# Mutating a minibinder against a DUF4440 protein

The binder covers a surface of strands, loops and a short stretch of helix on a DUF4440 domain-containing protein from Bacteroidota. Aromatic and aliphatic side chains lie there among polar and acidic ones.

Target sequence: METAEEELIQFEKQWNKAIVGNNVDEIAKFMSADWIIVGSDGITTKSAFLDSVRSGVVKHNRMDAEEMTVKVYENTGIVISLGTSAGAYNDQSFELYEWSSSTYIKKDQKWQCISTMVTAATQKTA

Starting minibinder, 88 residues: GRRGRRRLRDYVSKRFLYYFFIRMRRKYPPSPDTEIVEKGLNKLFKFYNDNPDADDDETRAAVSSLASLARAHGLDAVADSLERALAQ

The predicted pose of the binder on its target:
């Protein structure tokens, strides 16, 4: 039997896998129409993010979560993740160690992410 | 000790540049001018990748060069944003 928390952990893992697959249609399935991502530079829309993948300007090759903390309140869930995202912007590499907070809603028995906020994480050593 | 000023690369980071230029591509249709500025961005990314320990003056010079390039090629919104970041 799967809890809502387990569902969200698997949902975000599948979304990360889709992002590393760099396939716009697969990535989009996880996101609400009005999804946004917030960082220190401001708010980026779903369409802006997906256009960058579609054009090949941004490519991800790794998204590894070390930790996930999940909170569920009825049909709303929050996944706080610590991990690394890596890839290239116009063939220049990036590797970002980040905390993220993604908010999900469950509608018609299906989860979708409505917003993500990211902040740089302090490096940790084993 | 006195608290040092915030290093520019911690503020105008690769994450800042990544999302900032995703939005920039929506504002400016592809053109020879945008291609030149995109090459400037690639040089800044390369600078960051090749010089993880660069001092703040070197970093500010590199970001300032990109802002000047954007201004010279008519991407005024890009130049404005980078100049504001340099003024922080």
């Amino acid at each position: 039997m799967e809890t809502a928390e387990e569902e969200l952990i698997q949902f975000e893992k599948q979304w990360n896998k889709a992002i590393v697959g760099n396939n716009v249609d697969e990535i989009a399935k996880f996101m609400s129409a009005d999804w946004i991502i917030v960082g220190s530079d401001g708010i980026t829309t779903k369409s802006a993010f997906l256009d960058s993948v579609r054009s090949g300007v941004v490519k991800h090759n790794r998204m590894d979560a070390e930790e996930m903390t999940v909170k569920v309140y009825e049909n709303t869930g929050i996944v706080i993740s610590l991990g690394t995202s890596a890839g290239a912007y116009n063939d220049q590499s990036f590797e970002l160690y980040e905390w993220s907070s993604s908010t999900y809603i469950k509608k018609d028995q299906k989860w979708q992410c409505i917003s993500t906020m990211v902040t740089a994480a302090t490096q940790k050593t084993a | 000790g006195r608290r040092g000023r915030r290093r520019l690369r911690d503020y105008v980071s690769k994450r800042f540049l990544y999302y900032f230029f995703i939005r920039m591509r929506r504002k400016y249709p592809p053109s020879p001018d945008t291609e030149i500025v995109e090459k400037g961005l690639n040089k800044l990314f390369k600078f960051y990748n090749d010089n993880p320990d660069a001092d703040d003056d070197e970093t500010r010079a590199a970001v300032s060069s990109l802002a000047s390039l954007a201004r010279a090629h008519g991407l005024d919104a890009v130049a404005d944003s980078l100049e504001r970041a340099l003024a922080q």

The structures here are computed, so every effect on binding is a prediction rather than a measurement. Each variant is made from the baseline, the best design so far. Target residues are labelled as such, and all others belong to the binder.

## R15H+R23Y

On helix 1, R15 lies against target L96 and forms a salt bridge with target E98, while R23 pairs with target D41. How does R15H+R23Y compare with the baseline in affinity?

It is predicted to fall far short. No reliable bound arrangement emerges, perhaps because both salt bridges lose their positive partner.

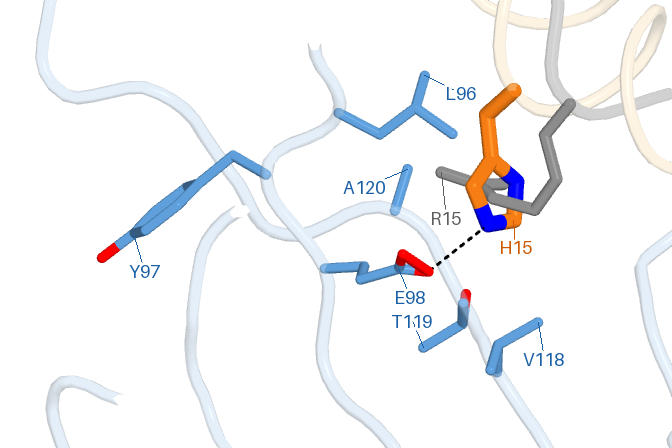
R15H near target L96, E98 and V118, with the old side chain gray, the new one orange and target residues blue. Here and below, any dashes link polar atoms that lie close in one sampled model; the description keeps to bonds found in a majority of the models.

## R23Y+F45M

R23 pairs with target D41, and F45 on helix 2 rests against target Y89 and Q92. Would binding be better or worse after R23Y+F45M?

Far worse, the prediction says. The binder's placement is uncertain, and losing either the charge or the ring could be responsible.

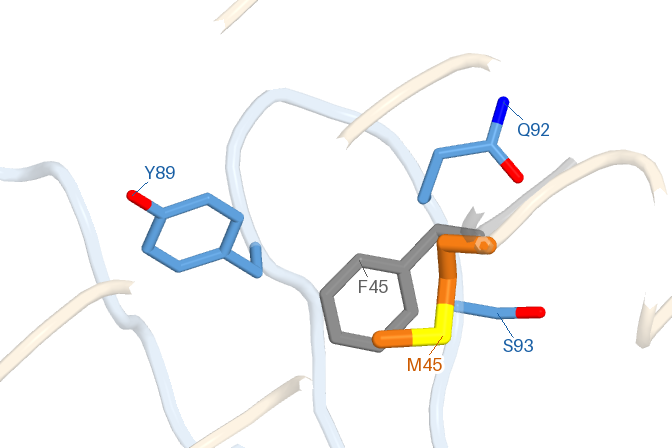
F45M near target Y89, Q92 and S93.

## F21I+E38Q

F21 on helix 1 touches target Y89, and E38 on helix 2 hydrogen-bonds to target N90. Does binding go down with F21I+E38Q?

Yes, predicted binding drops. I21 still meets target Y89, but Q38 loses the hydrogen bond. That bond or the aromatic ring may matter.

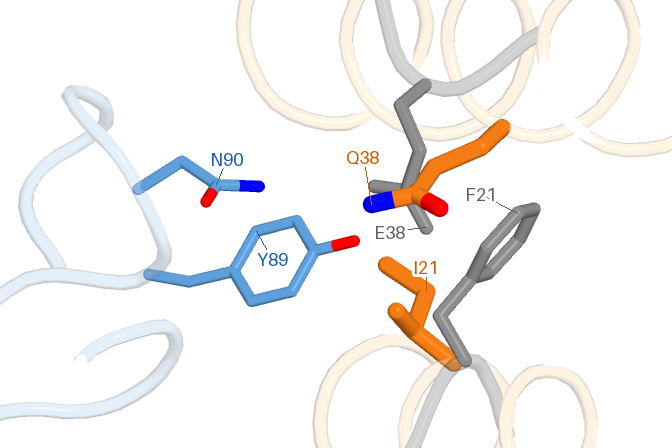
F21I+E38Q near target Y89 and N90.

## Y19L

Y19 on helix 1 sits against target strand residues I37 and T44. What does Y19L do to binding?

It greatly enhances predicted binding and becomes the baseline. L19 keeps the contact with target I37, while Y18 settles against target H60 and F20 against target D41. The smaller, nonpolar leucine probably lets the helix seat better.

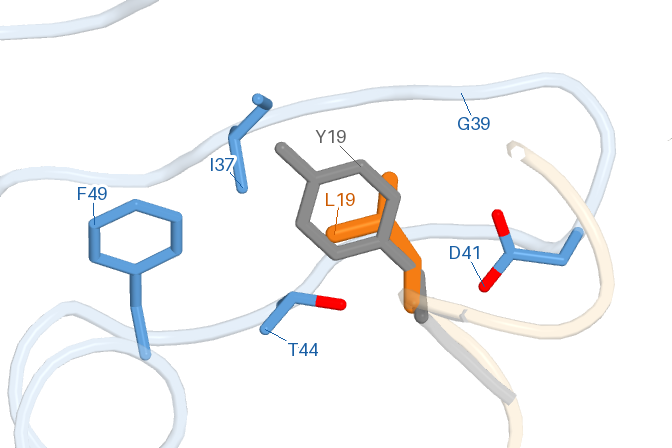
Y19L near target I37, T44 and F49.

## R26A

R26 on helix 1 contacts target S47 and A48 and forms a salt bridge with target D51. Is R26A helpful, harmful or neutral?

About neutral in the prediction, so the baseline stays. A26 only grazes target A48, which suggests that the arginine's interactions add little overall.

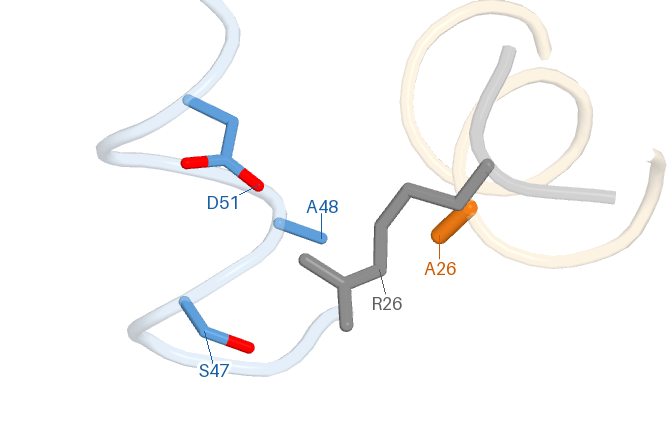
R26A near target S47, A48 and D51.

## F45Y+K46L

F45 rests against target Y89 and Q92, and neighboring K46 brushes the latter. Would F45Y+K46L bind any differently from the baseline?

Yes, it is expected to bind far more weakly. Its bound position is unresolved, so a poorly tolerated hydroxyl on Y45 is only one possible cause.

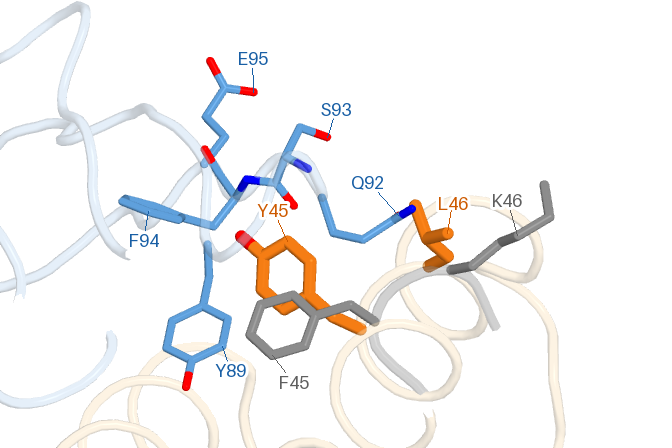
F45Y+K46L overlaid on the baseline pose, near target Y89, Q92 and F94.

## R15M+R23Y

R15 touches target L96 and V118 and pairs with target E98; R23 contacts target D41 and T44. How does the affinity of R15M+R23Y compare?

Computed affinity falls far below the baseline's, with no dependable pose. Neither replacement is positive, which plausibly leaves both target acids without partners.

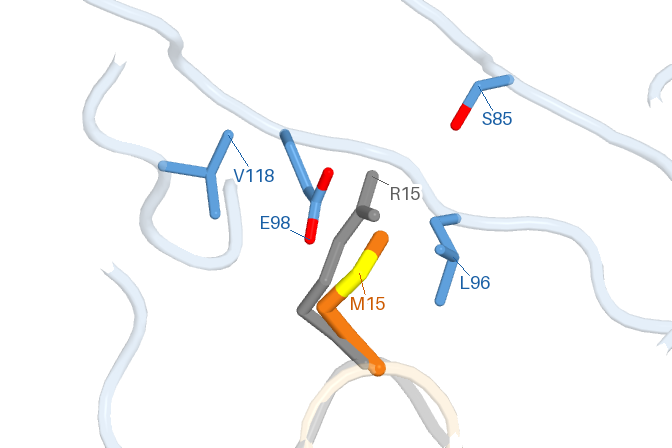
R15M overlaid on the baseline pose, near target L96, E98 and V118.

## Y18I+F21H

Y18 on helix 1 touches target V58 and F94 and hydrogen-bonds to target H60; F21 meets target Y89. Is binding better or worse after Y18I+F21H?

Better, as modelled, and both mutations carry forward. I18 nestles against target Y89 and F94, and H21 hydrogen-bonds to target Y89. Either the compact hydrophobic fit or the new bond could explain the gain.

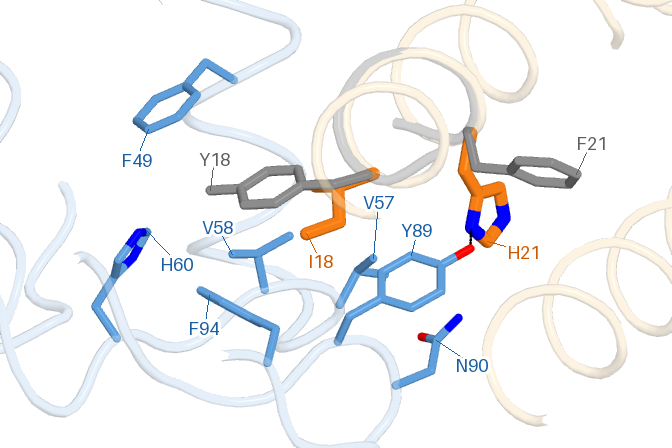
Y18I+F21H near target V58, H60, Y89 and F94.

## F16R+L17Y

On helix 1, F16 leans on target D41 and L17 skims target Y89. Does F16R+L17Y reduce binding?

Yes, predicted binding drops sharply. R16 gains a salt bridge to target D41 and hydrogen bonds to target S40, while Y17 stays marginal. Although Y11 loses its backbone hydrogen bond to target S40, the contacts do not explain so large a fall.

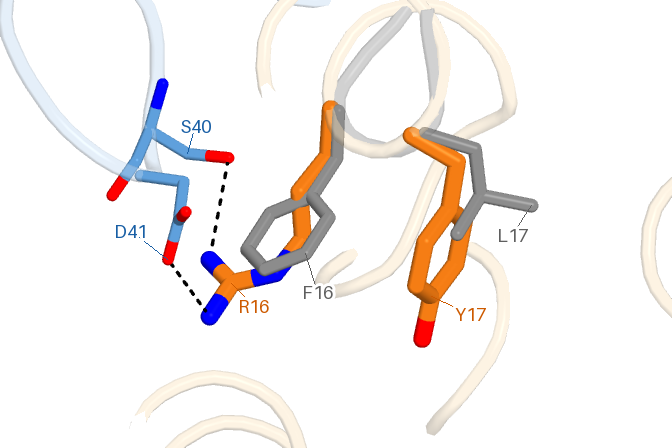
F16R+L17Y near target S40 and D41.

## R15L+F45T

R15 pairs with target E98, and F45 now lies against target Y89, Q92 and F94. What effect does R15L+F45T have?

It severely impairs computed binding and leaves the pose uncertain. The missing charge, the missing aromatic surface or both are likely causes.

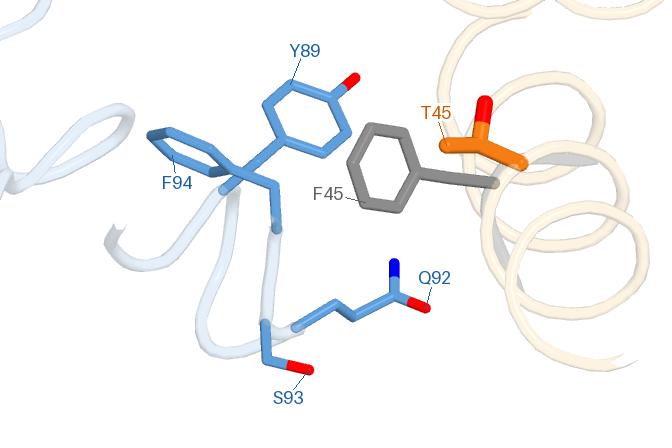
F45T overlaid on the baseline pose, near target Y89, Q92 and F94.

## H21Y+R26A

H21 hydrogen-bonds to target Y89, and R26 contacts target S47, A48 and D51. Does H21Y+R26A help, hurt or do neither?

It helps predicted binding and becomes the baseline. Y21 spans target V57 and Y89, N42 gains a hydrogen bond to target Y89, and A26 makes little contact. Since R26A alone is neutral on an earlier baseline, the larger ring at 21 probably supplies the gain.

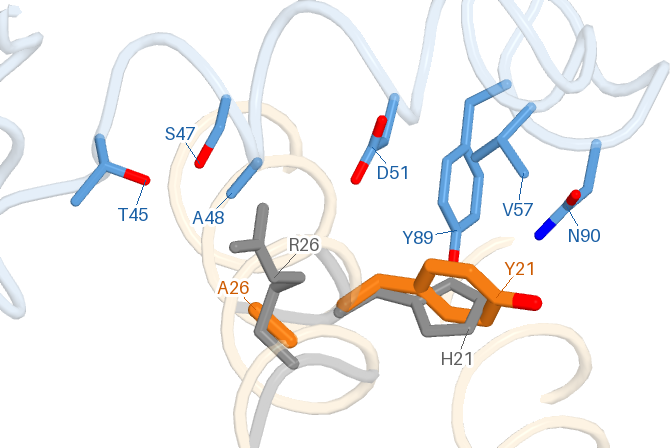
H21Y+R26A near target A48, D51, V57 and Y89.

## S81K

S81 on helix 4 only just reaches target D41. Would S81K change binding?

No, predicted binding is essentially the same, and the mutation is not kept. K81 forms a salt bridge with target D41, perhaps adding little because R23 already pairs with that acid.

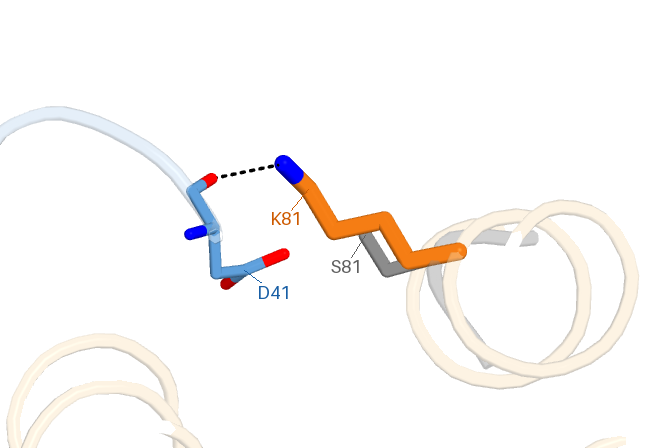
S81K near target D41.

## L17S+K46R

L17 has no consistent target contact, while K46 shares a backbone hydrogen bond with target Q92. How does L17S+K46R measure up to the baseline?

Its predicted affinity falls far short. S17 grazes target D41, R46 loses steady contact, and Y11 and K14 let go of target S40 and L96, respectively. Leucine may support the binder's own fold, but neither mutation is isolated.

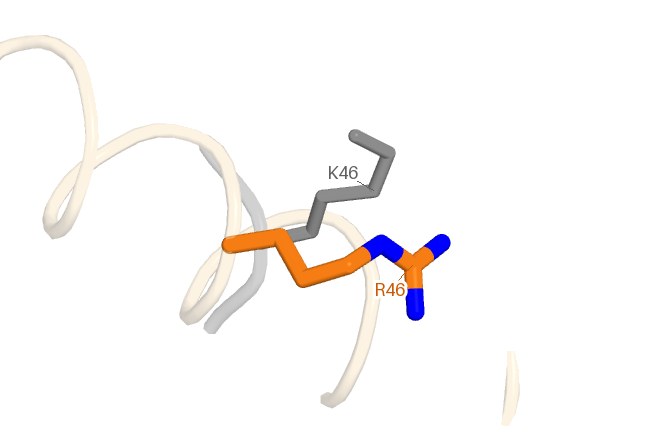
K46R, with the baseline binder overlaid on the variant's pose and no target residue close enough to draw.

## I18Y+L41M

I18 touches target Y89 and F94, and L41 on helix 2 skims target Y89. Would I18Y+L41M bind better or worse?

Much worse, by prediction. Y18 reaches target F49, V58, H60 and F94 but leaves target Y89, while M41 remains marginal. Y11, K14 and N42 lose contacts, hinting that the bulky ring shifts the binder.

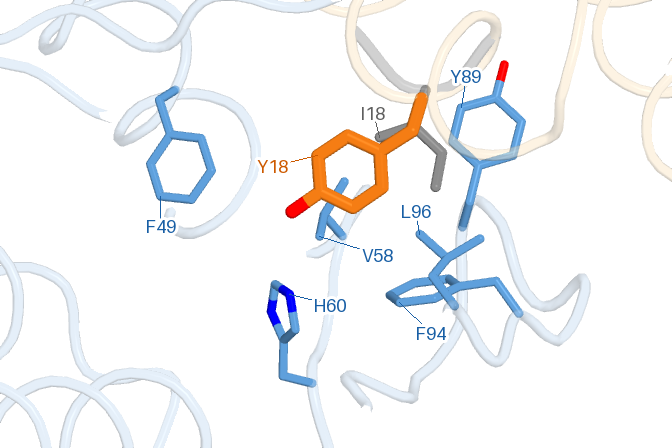
I18Y near target F49, V58, H60 and F94.

## R15L+R25L

R15 contacts target L96, E98 and V118, while R25, further along helix 1, brushes target V57. Does binding fall with R15L+R25L?

Yes, computed binding drops steeply, and no trustworthy pose remains. Losing the salt bridge to target E98 seems the likelier cause, given how little R25 touches.

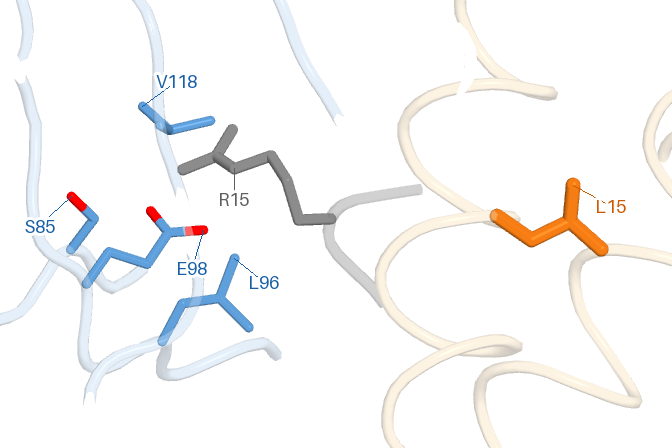
R15L overlaid on the baseline pose, near target L96, E98 and V118.

## I22F+R23L

I22 on helix 1 meets target helix residues A48 and S52, and R23 bonds with target D41 and T44. What does I22F+R23L do to binding?

It impairs predicted binding. F22 adds contacts with target T44, F49 and V58, but L23 scarcely reaches the target. The extra packing may not repay the lost salt bridge and hydrogen bond.

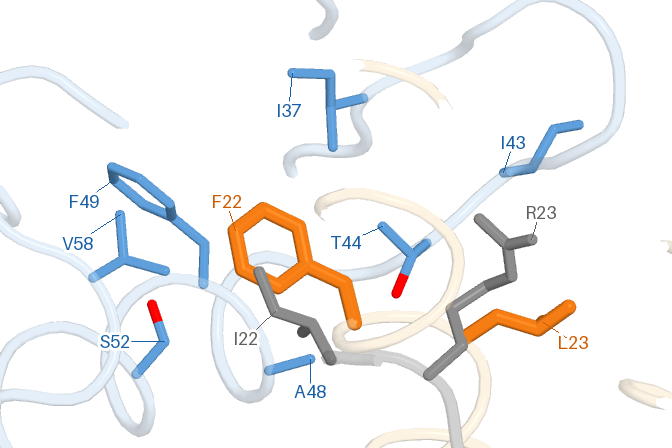
I22F+R23L near target T44, A48, F49 and S52.

## R15Y+R23K

R15 pairs with target E98; R23 pairs with target D41 and hydrogen-bonds to target T44. Is R15Y+R23K helpful, harmful or neutral?

Very harmful, as modelled. Y15 still lies against target L96 and V118 but has no salt bridge. K23 keeps its pairing but loses target T44. Packing at 15 and charge at 23 apparently do not suffice.

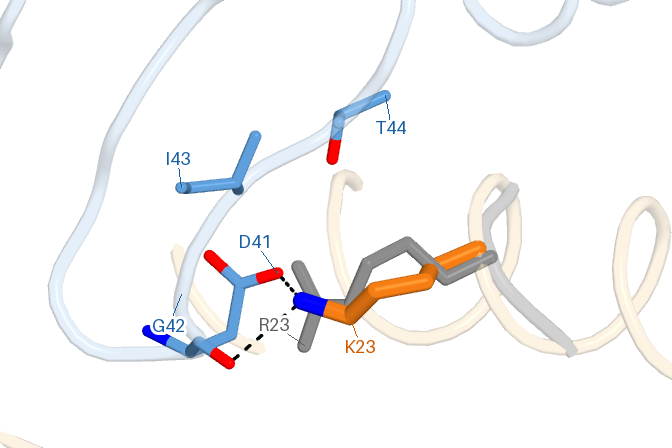
R23K near target D41 and T44.

## K14A+I18L

K14 on helix 1 touches target L96, and I18 meets target Y89 and F94. Would K14A+I18L bind any differently?

No, expected binding is about the same, so the baseline stays. A14 still touches target L96, and L18 meets target V58 and F94. Both seem to preserve enough nonpolar contact.

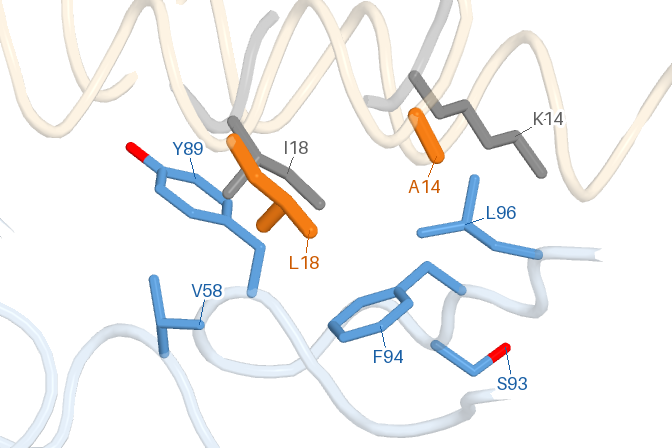
K14A+I18L near target V58, Y89, F94 and L96.

## R15D+F20Y

R15 pairs with target E98, and F20 on helix 1 rests against target D41. How does R15D+F20Y compare with the baseline?

It falls far short in predicted affinity. Y20 keeps its contact, but D15 puts a negative charge beside target E98, probably turning attraction into repulsion.

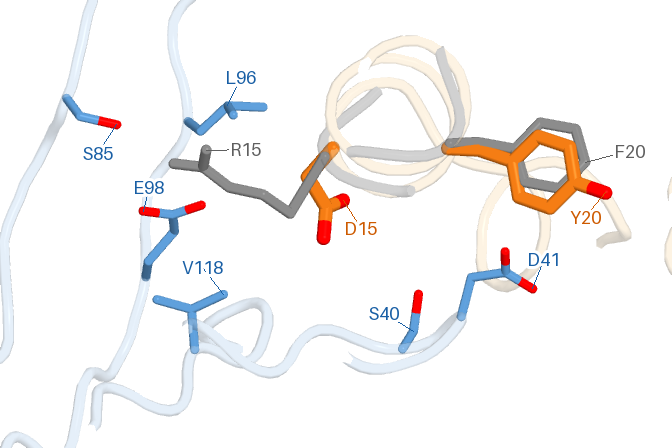
R15D+F20Y near target D41, L96 and E98.

## The final design and what the target favors

The best design carries Y18I+Y19L+F21Y+R26A and is predicted to bind far better than the start, with a confidently modelled interface.

Final sequence: GRRGRRRLRDYVSKRFLILFYIRMRAKYPPSPDTEIVEKGLNKLFKFYNDNPDADDDETRAAVSSLASLARAHGLDAVADSLERALAQ

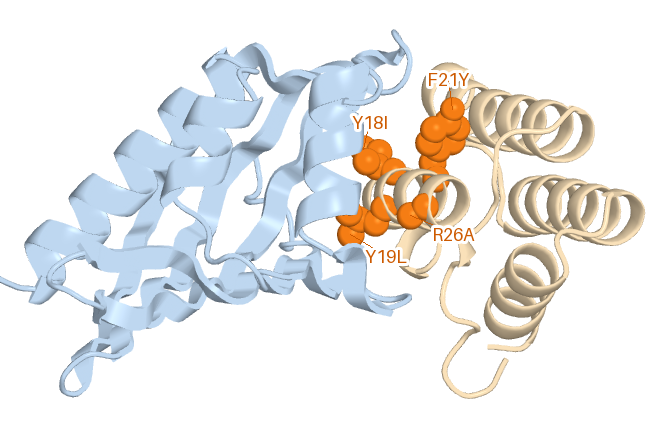
The final complex, with the target pale blue, the binder pale orange and side chains that differ from the start as orange spheres.

The predictions favor arginines at binder positions 15 and 23, facing target E98 and D41, and phenylalanine at 45, against target Y89 and Q92. Every variant replacing one of them fares worse, though always with a second mutation present. Around F45, binder residues N42, K46 and N49 hydrogen-bond along the target segment from Y89 to S93.

Between the arginines, the predictions favor compact aliphatic side chains: leucine at 19, the clearest single gain, and isoleucine or leucine at 18. Position 21 appears to prefer an aromatic ring, with tyrosine spanning target V57 and Y89. Positions 14 and 26 tolerate alanine.

They disfavor tyrosine at 18 or 19, an acid near target E98, and the paired mutations that disturb F16, L17 or K46. Extra salt bridges, as from position 26 or 81, bring no predicted benefit on their own.